Scientist: The target is an Actinomycetes hemerythrin HHE cation binding domain protein, or possibly one domain of it: MDQLTAFGNQLLAVHGWLREQLGRLRDAAEDGTAVDTSDLDLRAHCFAFCAALEDHHRLEDTSVFLAVVAEYPELESVVAELMRDHEQIAALLRQVRIVADALADEPSPEELRRLRNELDGLAALAESHFTYEERKLVAALDQLTGGDLAPFADPALADHVRQNNSRG

The starting design is a 69-residue minibinder: SLQSLLDRMEELLNGGFPPFATVMVIVFLEYIVDNPDKFSPEEIEKLKDFIEKHKDKFGDKYEELMAKL

The two are predicted to dock like this:
């Protein structure tokens, strides 16, 4: 409830959840422990995480960052740097998908090591990116109000995903 | 089993923050419908029931998923 009225807190919450999910994937790829208690294999969980992170960044690029720069033009260079990070992260996500798609149903230690290496690289870049974004944008996001800026932590994110996925 | 997966997806959809866990559920559903050889007709019927129960969360994906089943 209180989180949903402060956009900076919504960003922190989304990033916290994404960090947690990536950590669980890294643990599973490192020693073969289950990501959670579901029956889905590591491959499906990797695809789901990649989709979630990509959709988060797509919403930022197409909605949130535009609103931030419109209100705070002095943040234009910060947003440009963040969008460049999103391109680099997207490249790592494509590699994670390739490695995950190749996994056997019972992955070998070599397959797990390959996936872990990709996830470790992704985690390093994502952490640097999340930390920078949070430092630079949370205060500005807390000052923003309005209906179009509810993408981080509510049904608007799910609605935005549905609209984007309908393009195919 | 598919029932365990349905229970996990239910938990994700009904859990707390963050709401975009629905994105993860959609990917799990797409995986299931793209791998039909792995599931019995009874299991597919349970999947249809699950998708229908949560229709309002899936938007346009509802029709895409059902069309594959």
């Amino acid at each position: 409830m209180d989180q949903l009225t402060a956009f900076g807190n919504q960003l922190l919450a989304v990033h916290g959840w994404l960090r947690e999910q990536l950590g669980r994937l890294r643990d599973a790829a490192e020693d073969g422990t289950a990501v959670d208690t579901s029956d889905l294999d590591l491959r499906a969980h990797c695809f789901a995480f990649c989709a979630a992170l990509e959709d988060h960044h797509r919403l930022e690029d197409t909605s949130v960052f535009l609103a931030v720069v419109a209100e705070y033009p002095e943040l234009e260079s910060v947003v440009a740097e963040l969008m460049r990070d999103h391109e680099q992260i997207a490249a790592l996500l494509r590699q994670v998908r390739i490695v995950a798609d190749a996994l056997a149903d019972e992955p070998s230690p070599e397959e797990l090591r390959r996936l872990r290496n990709e996830l470790d690289g992704l985690a390093a870049l994502a952490e640097s990116h999340f930390t920078y974004e949070e430092r630079k944008l949370v205060a500005a996001l807390d000052q923003l109000t309005g209906g179009d800026l509810a993408p981080f932590a509510d049904p608007a994110l799910a609605d935005h995903v549905r609209q984007n996925n309908s393009r195919g | 089993s598919l029932q365990s997966l349905l229970d996990r997806m239910e938990e994700l959809l009904n859990g707390g923050f963050p709401p975009f866990a629905t994105v993860m559920v959609i990917v799990f559903l797409e995986y299931i419908v793209d791998n039909p050889d792995k599931f019995s007709p009874e299991e597919i019927e349970k999947l249809k029931d699950f998708i229908e129960k949560h229709k309002d969360k899936f938007g346009d994906k509802y029709e895409e998923l059902m069309a594959k089943l």

Where do the two meet?

Colleague: Every structure and binding effect here is computed, not measured. The binder's second helix lies across a helical surface of the target. Binder Phe20 and Met24 sit against target Trp17, while binder Val23, Val27 and Phe28 cover a patch that includes target Ala44, Phe47, Ala48 and Ala51. Alanines are small, so larger side chains can approach closely there. Target loops flank the site, one around Asp39 and Leu40, the other around Asp154.

Scientist: Is it true that Ser1Val/Lys57His would leave binding unaffected?

Colleague: Yes, predicted binding is essentially unaffected. At the binder's tip, Val1 rests against target Ser38, where serine had no steady partner. In the third helix, His57 gives up the lysine's backbone hydrogen bond to target Arg162. These changes may offset each other, or neither may matter much. The start remains the best design so far.

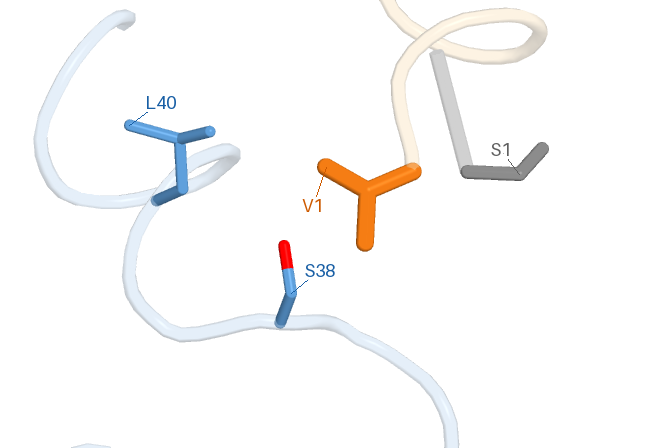
Ser1Val near target Ser38 and Leu40, with the old side chain gray, the new one orange and target residues blue. Each close-up shows one of several predicted models, with close polar atoms joined by dashes; only those that persist from model to model count as bonds in the text.

Scientist: Does Arg8Thr/Asp56Glu cost us anything in binding?

Colleague: No cost; modelled binding holds. In the binder's first helix, Arg8 has no settled contact, and threonine only grazes target His45. Binder Glu56 loses the aspartate's faint touch on target Arg162. Both positions look peripheral in this pose, and neither swap is kept.

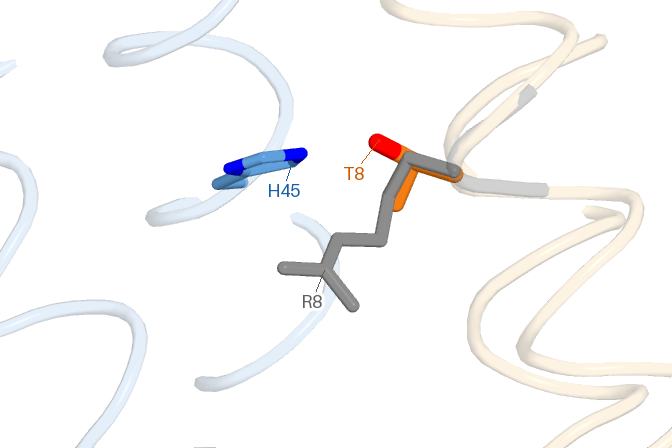
Arg8Thr beside target His45.

Scientist: Can you tell me whether Asp56Asn/Asp60Leu improves affinity?

Colleague: No, predicted affinity is steady. Both swaps remove a negative charge. Binder Asn56 no longer brushes target Arg162, and position 60, in the fourth helix, trades target Ser166 for Gln163. Leucine probably gains little against such a polar neighbor, so the start stays.

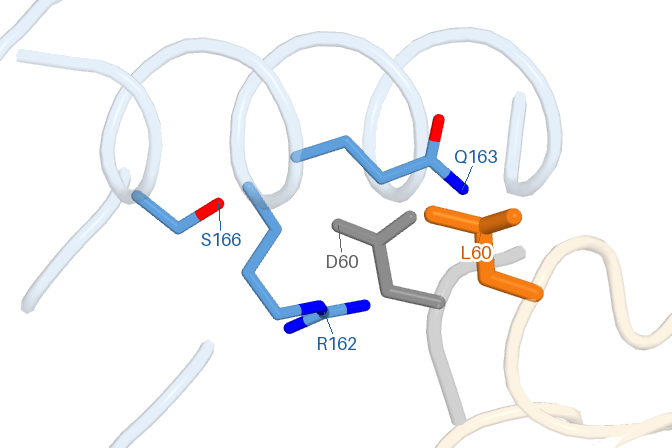
Asp60Leu with target Arg162, Gln163 and Ser166.

Scientist: Would Arg8Ser/Phe28Arg leave binding as it is?

Colleague: No, binding is predicted to drop sharply, and the variant has no reliable placement on the target. Binder Phe28 normally covers target Ala44, His45 and Ala48. Burying a charge on that largely nonpolar patch is a plausible cause, though the swap at position 8 could contribute.

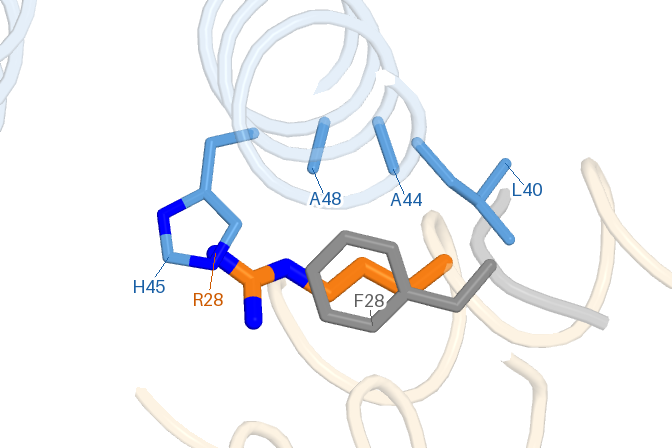
Phe28Arg with target Leu40, Ala44, His45 and Ala48.

Scientist: Do we lose any binding with Leu5Met?

Colleague: No, it gains predicted binding and becomes the best design so far. In the first helix, Leu5 lies against target Leu40, whereas methionine meets target Asp41. Its longer, unbranched side chain may adapt better to this edge of the site, although that contact alone hardly explains the gain.

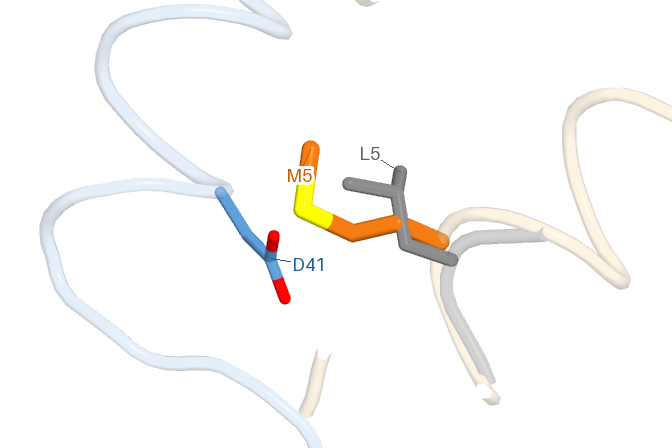
Leu5Met beside target Asp41.

Scientist: With Met5 in place, does Gly59Tyr/Asp60Tyr improve affinity?

Colleague: No, computed affinity drops. Neither original residue has a steady partner in this design. Both tyrosines lean on target Arg162, and Tyr60 hydrogen-bonds to its backbone, but binder Phe39 leaves target Leu40. That loss, or replacing a flexible loop glycine, may outweigh the new contacts.

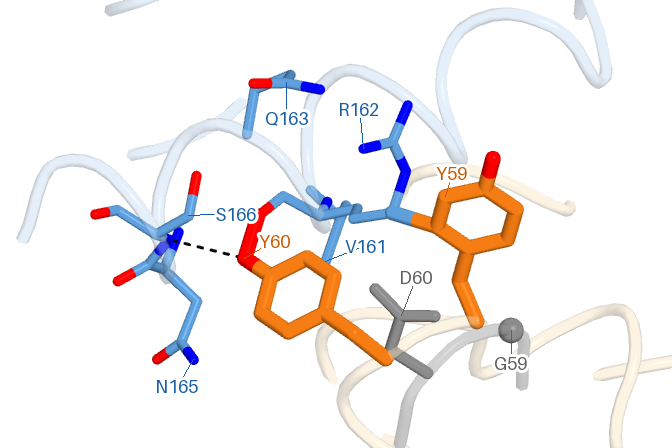
Gly59Tyr/Asp60Tyr near target Arg162, Gln163 and Ser166.

Scientist: Is binding unaffected by Glu30Asp?

Colleague: Yes, essentially, according to the prediction. The shorter acid in the second helix forms a salt bridge with target Arg167, where glutamate had no lasting contact, while binder Phe39 again leaves target Leu40. Salt bridges exposed to water often add little, which may apply here. The swap is not kept.

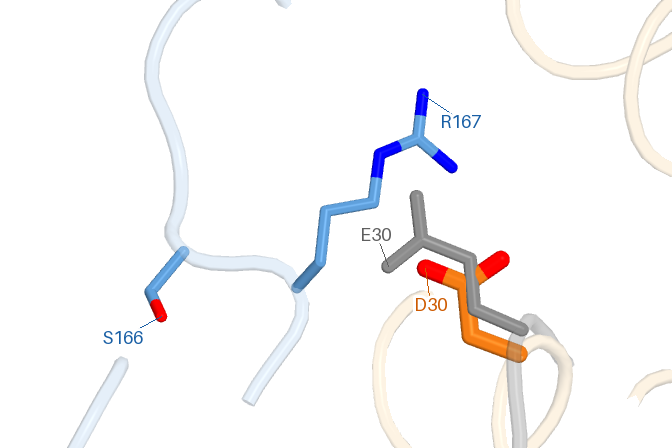
Glu30Asp with target Ser166 and Arg167.

Scientist: Is there a binding cost to Ser4Asn?

Colleague: No, binding is expected to hold. Ser4, in the first helix, only skims target Asp36 and Asp41, and asparagine makes no regular contact. Those light touches seem dispensable, and the Leu5Met design stays ahead by default.

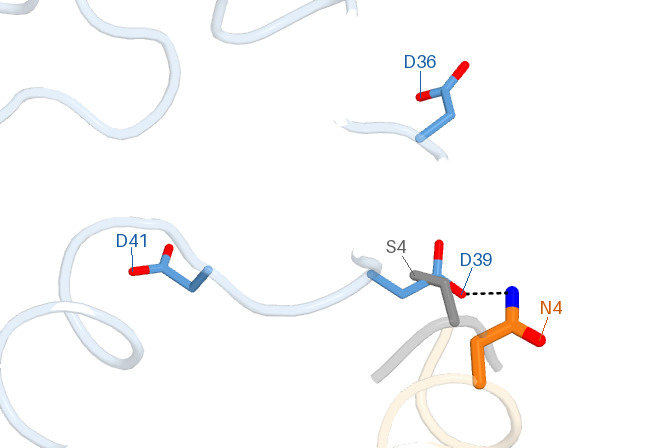
Ser4Asn near target Asp36, Asp39 and Asp41.

Scientist: Does Ala21Tyr/Asp60Trp raise the affinity?

Colleague: No, predicted affinity falls steeply, with no trustworthy bound structure. Binder Ala21 sits against target Trp17, while binder Asp60 has no steady partner. A tyrosine may be too large for the alanine's place in the second helix, but its effect cannot be separated from the new tryptophan's.

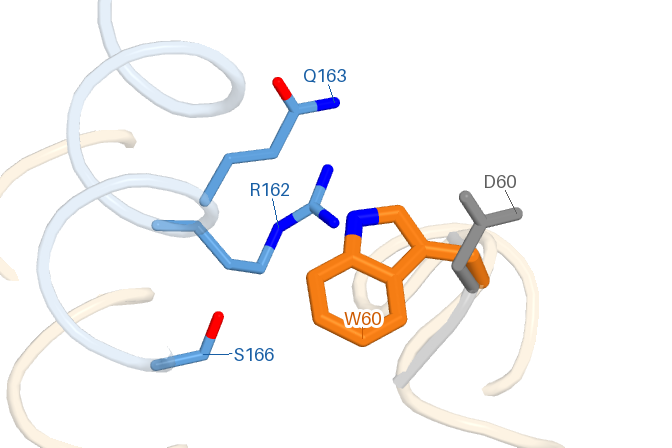
Asp60Trp laid onto the earlier pose, near target Arg162, Gln163 and Ser166.

Scientist: Is it true that Phe28Tyr/Tyr31Phe would leave binding unchanged?

Colleague: No, predicted binding rises greatly, making this the best design so far. Binder Tyr28 keeps the ring's contacts with target Ala44, His45 and Ala48, reaches Leu40 and adds a hydrogen bond to His45. Binder Phe31 gives up target Leu40 and the hydrogen bond to Arg43, but still lies on Arg43 and Ala44 and now meets Phe47.

The pose also shifts, bringing binder Ser1, Ser4 and Met5 onto target Asp39 and moving binder Lys38 away from the like charge of target Arg43. A hydroxyl may be more useful at 28 and a plain ring at 31, but the credit belongs to the pair.

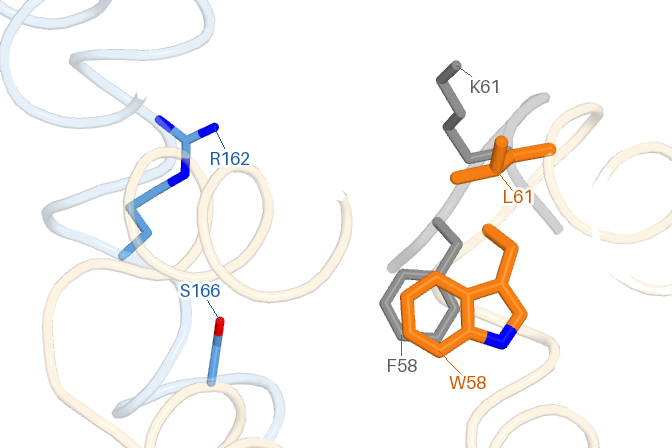

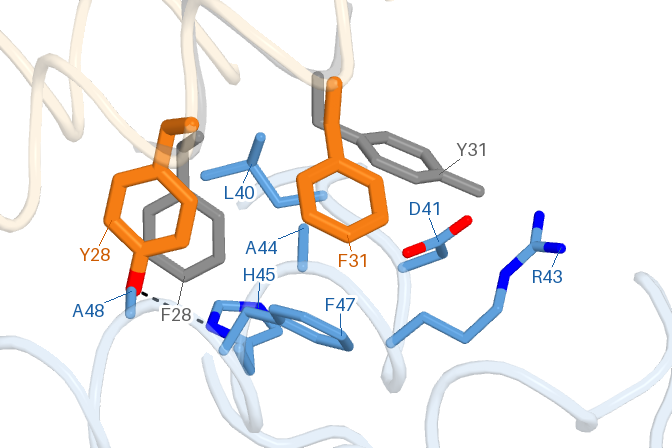

Phe28Tyr/Tyr31Phe with target Leu40, Arg43, Ala44, His45, Phe47 and Ala48.

Scientist: Does Pro18Asn/Tyr28Gln cost that design any binding?

Colleague: Yes, much of the predicted binding is lost, and the pose becomes uncertain. Glutamine can hydrogen-bond, but lacks the broad ring that binder Tyr28 lays across the target's alanines. Binder Pro18 only grazes target Asp154, yet may steady the start of the second helix. Either swap could be responsible.

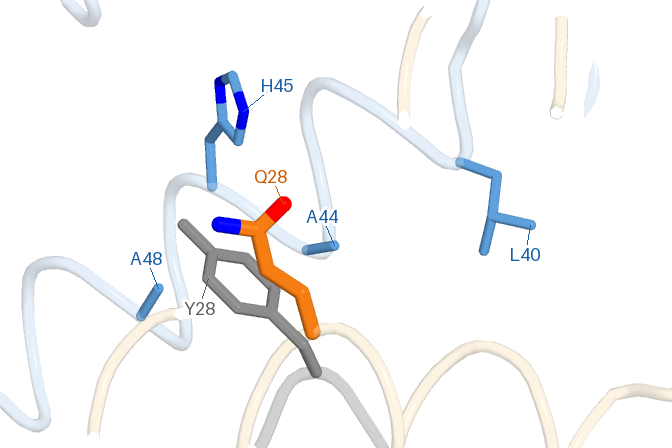
Tyr28Gln with target Leu40, Ala44, His45 and Ala48.

Scientist: Can you say whether Arg8Ile/Phe31His improves affinity?

Colleague: No, modelled affinity drops a long way. By now binder Arg8 forms a salt bridge with target Asp36 and touches Ser38 and Leu40; isoleucine does none of this. Binder His31 keeps the phenylalanine's neighbors but is more polar. The pose shifts, and binder Ser1, Ser4 and Met5 let go of target Asp39. A weaker hold on that loop and a less hydrophobic ring may both contribute.

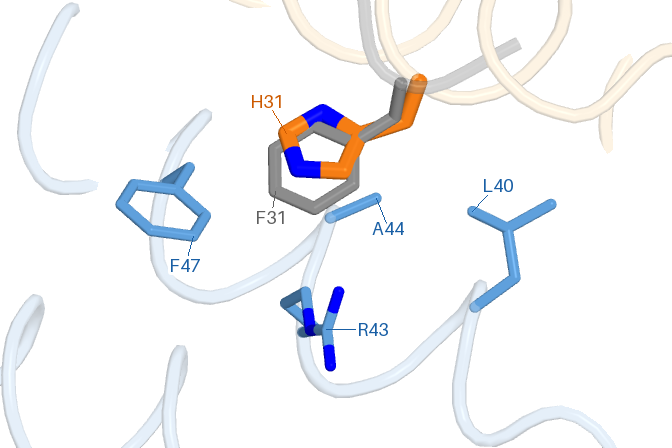
Phe31His with target Leu40, Arg43, Ala44 and Phe47.

Scientist: Would Met24Ala/Phe31Tyr leave binding unaffected?

Colleague: No, computed binding falls heavily, and no dependable pose emerges. Binder Met24 spans target Trp17, Ala48 and Ala52, so alanine probably leaves a hollow in the middle of the interface. Tyrosine at 31 is compatible with a pose in earlier designs, though it might behave differently beside binder Tyr28.

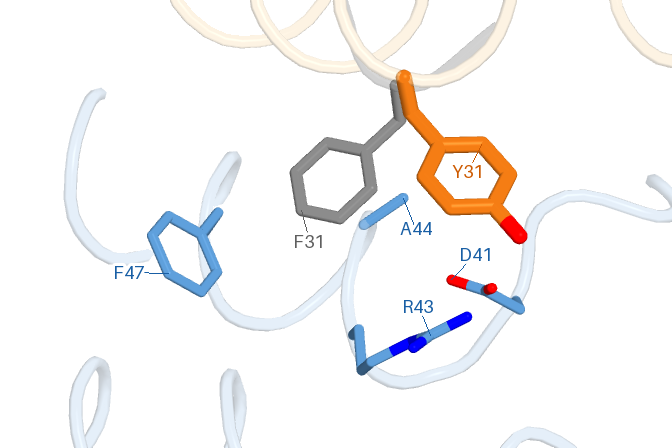
Phe31Tyr laid onto the earlier pose, with target Arg43, Ala44 and Phe47.

Scientist: Do we give up any binding with Gly16Tyr/Pro19Asn?

Colleague: No, it gains predicted binding and is now the best design so far. In the loop before the second helix, Gly16 has no regular partner, whereas Tyr16 rests on target Leu157 and makes a backbone-to-backbone hydrogen bond with Asp154. Position 19 touches the target only lightly either way, and binder Phe20 loses target His56. The added hydrophobic contact is an appealing explanation, but neither swap appears alone.

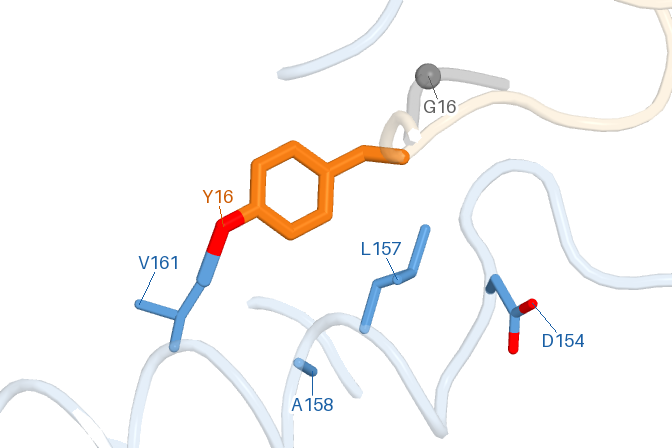
Gly16Tyr with target Asp154, Leu157, Ala158 and Val161.

Scientist: Does Phe20Ala/Ile32Arg improve on that affinity?

Colleague: No, expected affinity drops. Binder Phe20 reaches target Val14, Trp17, Ala52 and Asp55, while alanine keeps only Trp17. Binder Arg32 trades the isoleucine's packing against target Leu40 for a glancing touch on Asp39, which binder Ser4 and Met5 release. Both swaps remove nonpolar contact, so both may matter.

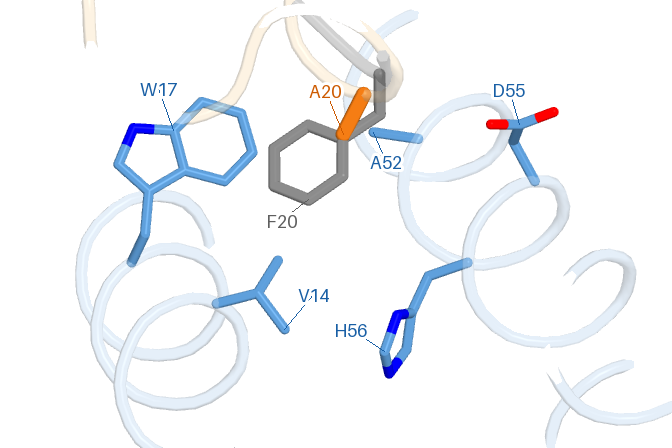
Phe20Ala with target Val14, Trp17, Ala52, Asp55 and His56.

Scientist: Is binding the same after Met5Tyr/Tyr28Phe?

Colleague: No, it is predicted to be far weaker, with no convincing placement. Phenylalanine lacks the hydroxyl that binder Tyr28 offers target His45, and a rigid ring at 5 may fit poorly where methionine meets target Asp39 and Leu40. Earlier designs dock with Phe28, so the missing hydroxyl may not be the whole story.

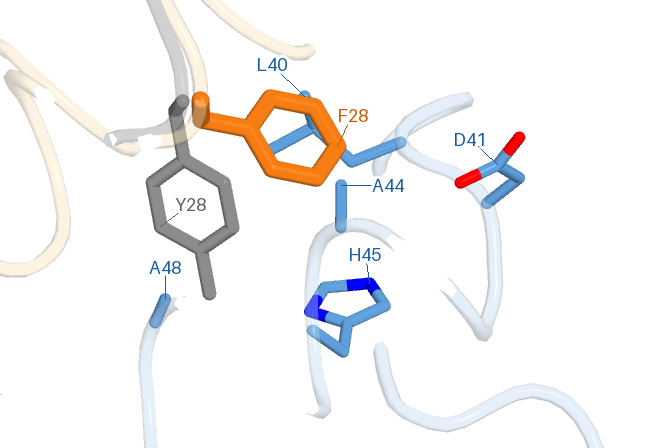
Tyr28Phe laid onto the earlier pose, with target Leu40, Ala44, His45 and Ala48.

Scientist: Does Tyr28His alone cost us anything?

Colleague: Yes, the predicted loss of binding is large. Histidine still touches target Leu40, Ala44 and His45, but loses Ala48 and the hydrogen bond to His45. Farther off, binder Ser4 loosens its hold on target Ser38 and Asp39, and binder Leu12 leaves target Trp17. This swap isolates position 28, and suggests that a smaller polar ring cannot supply tyrosine's reach.

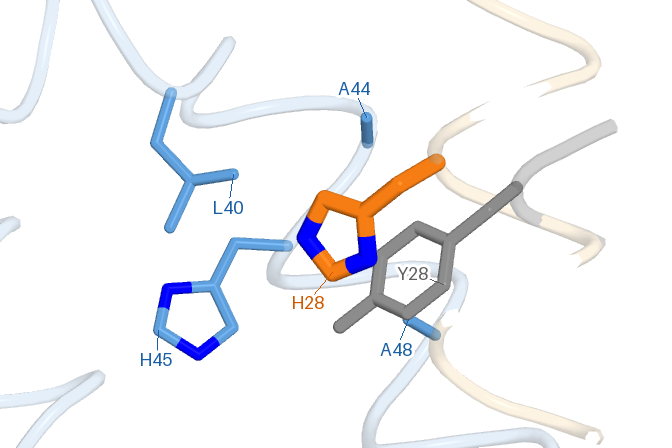
Tyr28His with target Leu40, Ala44, His45 and Ala48.

Scientist: What about Phe58Trp/Lys61Leu, the variant of the Leu5Met design that comes just before Phe28Tyr/Tyr31Phe? Does it improve affinity?

Colleague: No, predicted affinity drops against that design. Neither binder position has a steady target contact before or after, and binder Arg8 gains one with target His45, so the contacts do not explain the result.

Scientist: Which design comes out best overall?

Colleague: The one carrying Leu5Met/Gly16Tyr/Pro19Asn/Phe28Tyr/Tyr31Phe, which has a confidently modelled interface and is predicted to bind far better than the start: SLQSMLDRMEELLNGYFPNFATVMVIVYLEFIVDNPDKFSPEEIEKLKDFIEKHKDKFGDKYEELMAKL

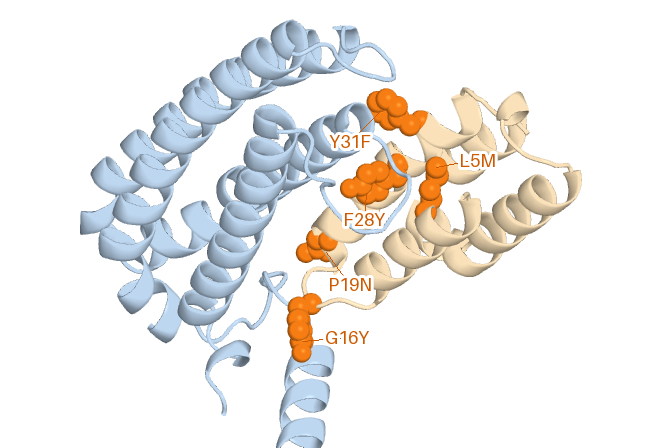
The final complex, with the target pale blue, the binder pale orange and side chains that differ from the start as orange spheres.

Scientist: So what does this target want from a binder?

Colleague: The predictions favor a helix with large hydrophobic side chains: Phe20 and Met24 against target Trp17 and Ala52, Phe31 beside target Phe47, and Ile32 on target Leu40. The clearest preference is for tyrosine at binder position 28, covering the target's alanines while hydrogen-bonding to its His45. At the edges, they favor a flexible Met5, polar Ser4 and positive Arg8 facing the target's acidic loop, and Tyr16 on target Leu157, accompanied by binder Asn19.

They disfavor shrinking the central side chains or making them charged or much more polar, and possibly adding bulk at binder position 21, though most of that evidence comes from paired swaps. New contacts with target Arg162 through Arg167 bring no predicted gain.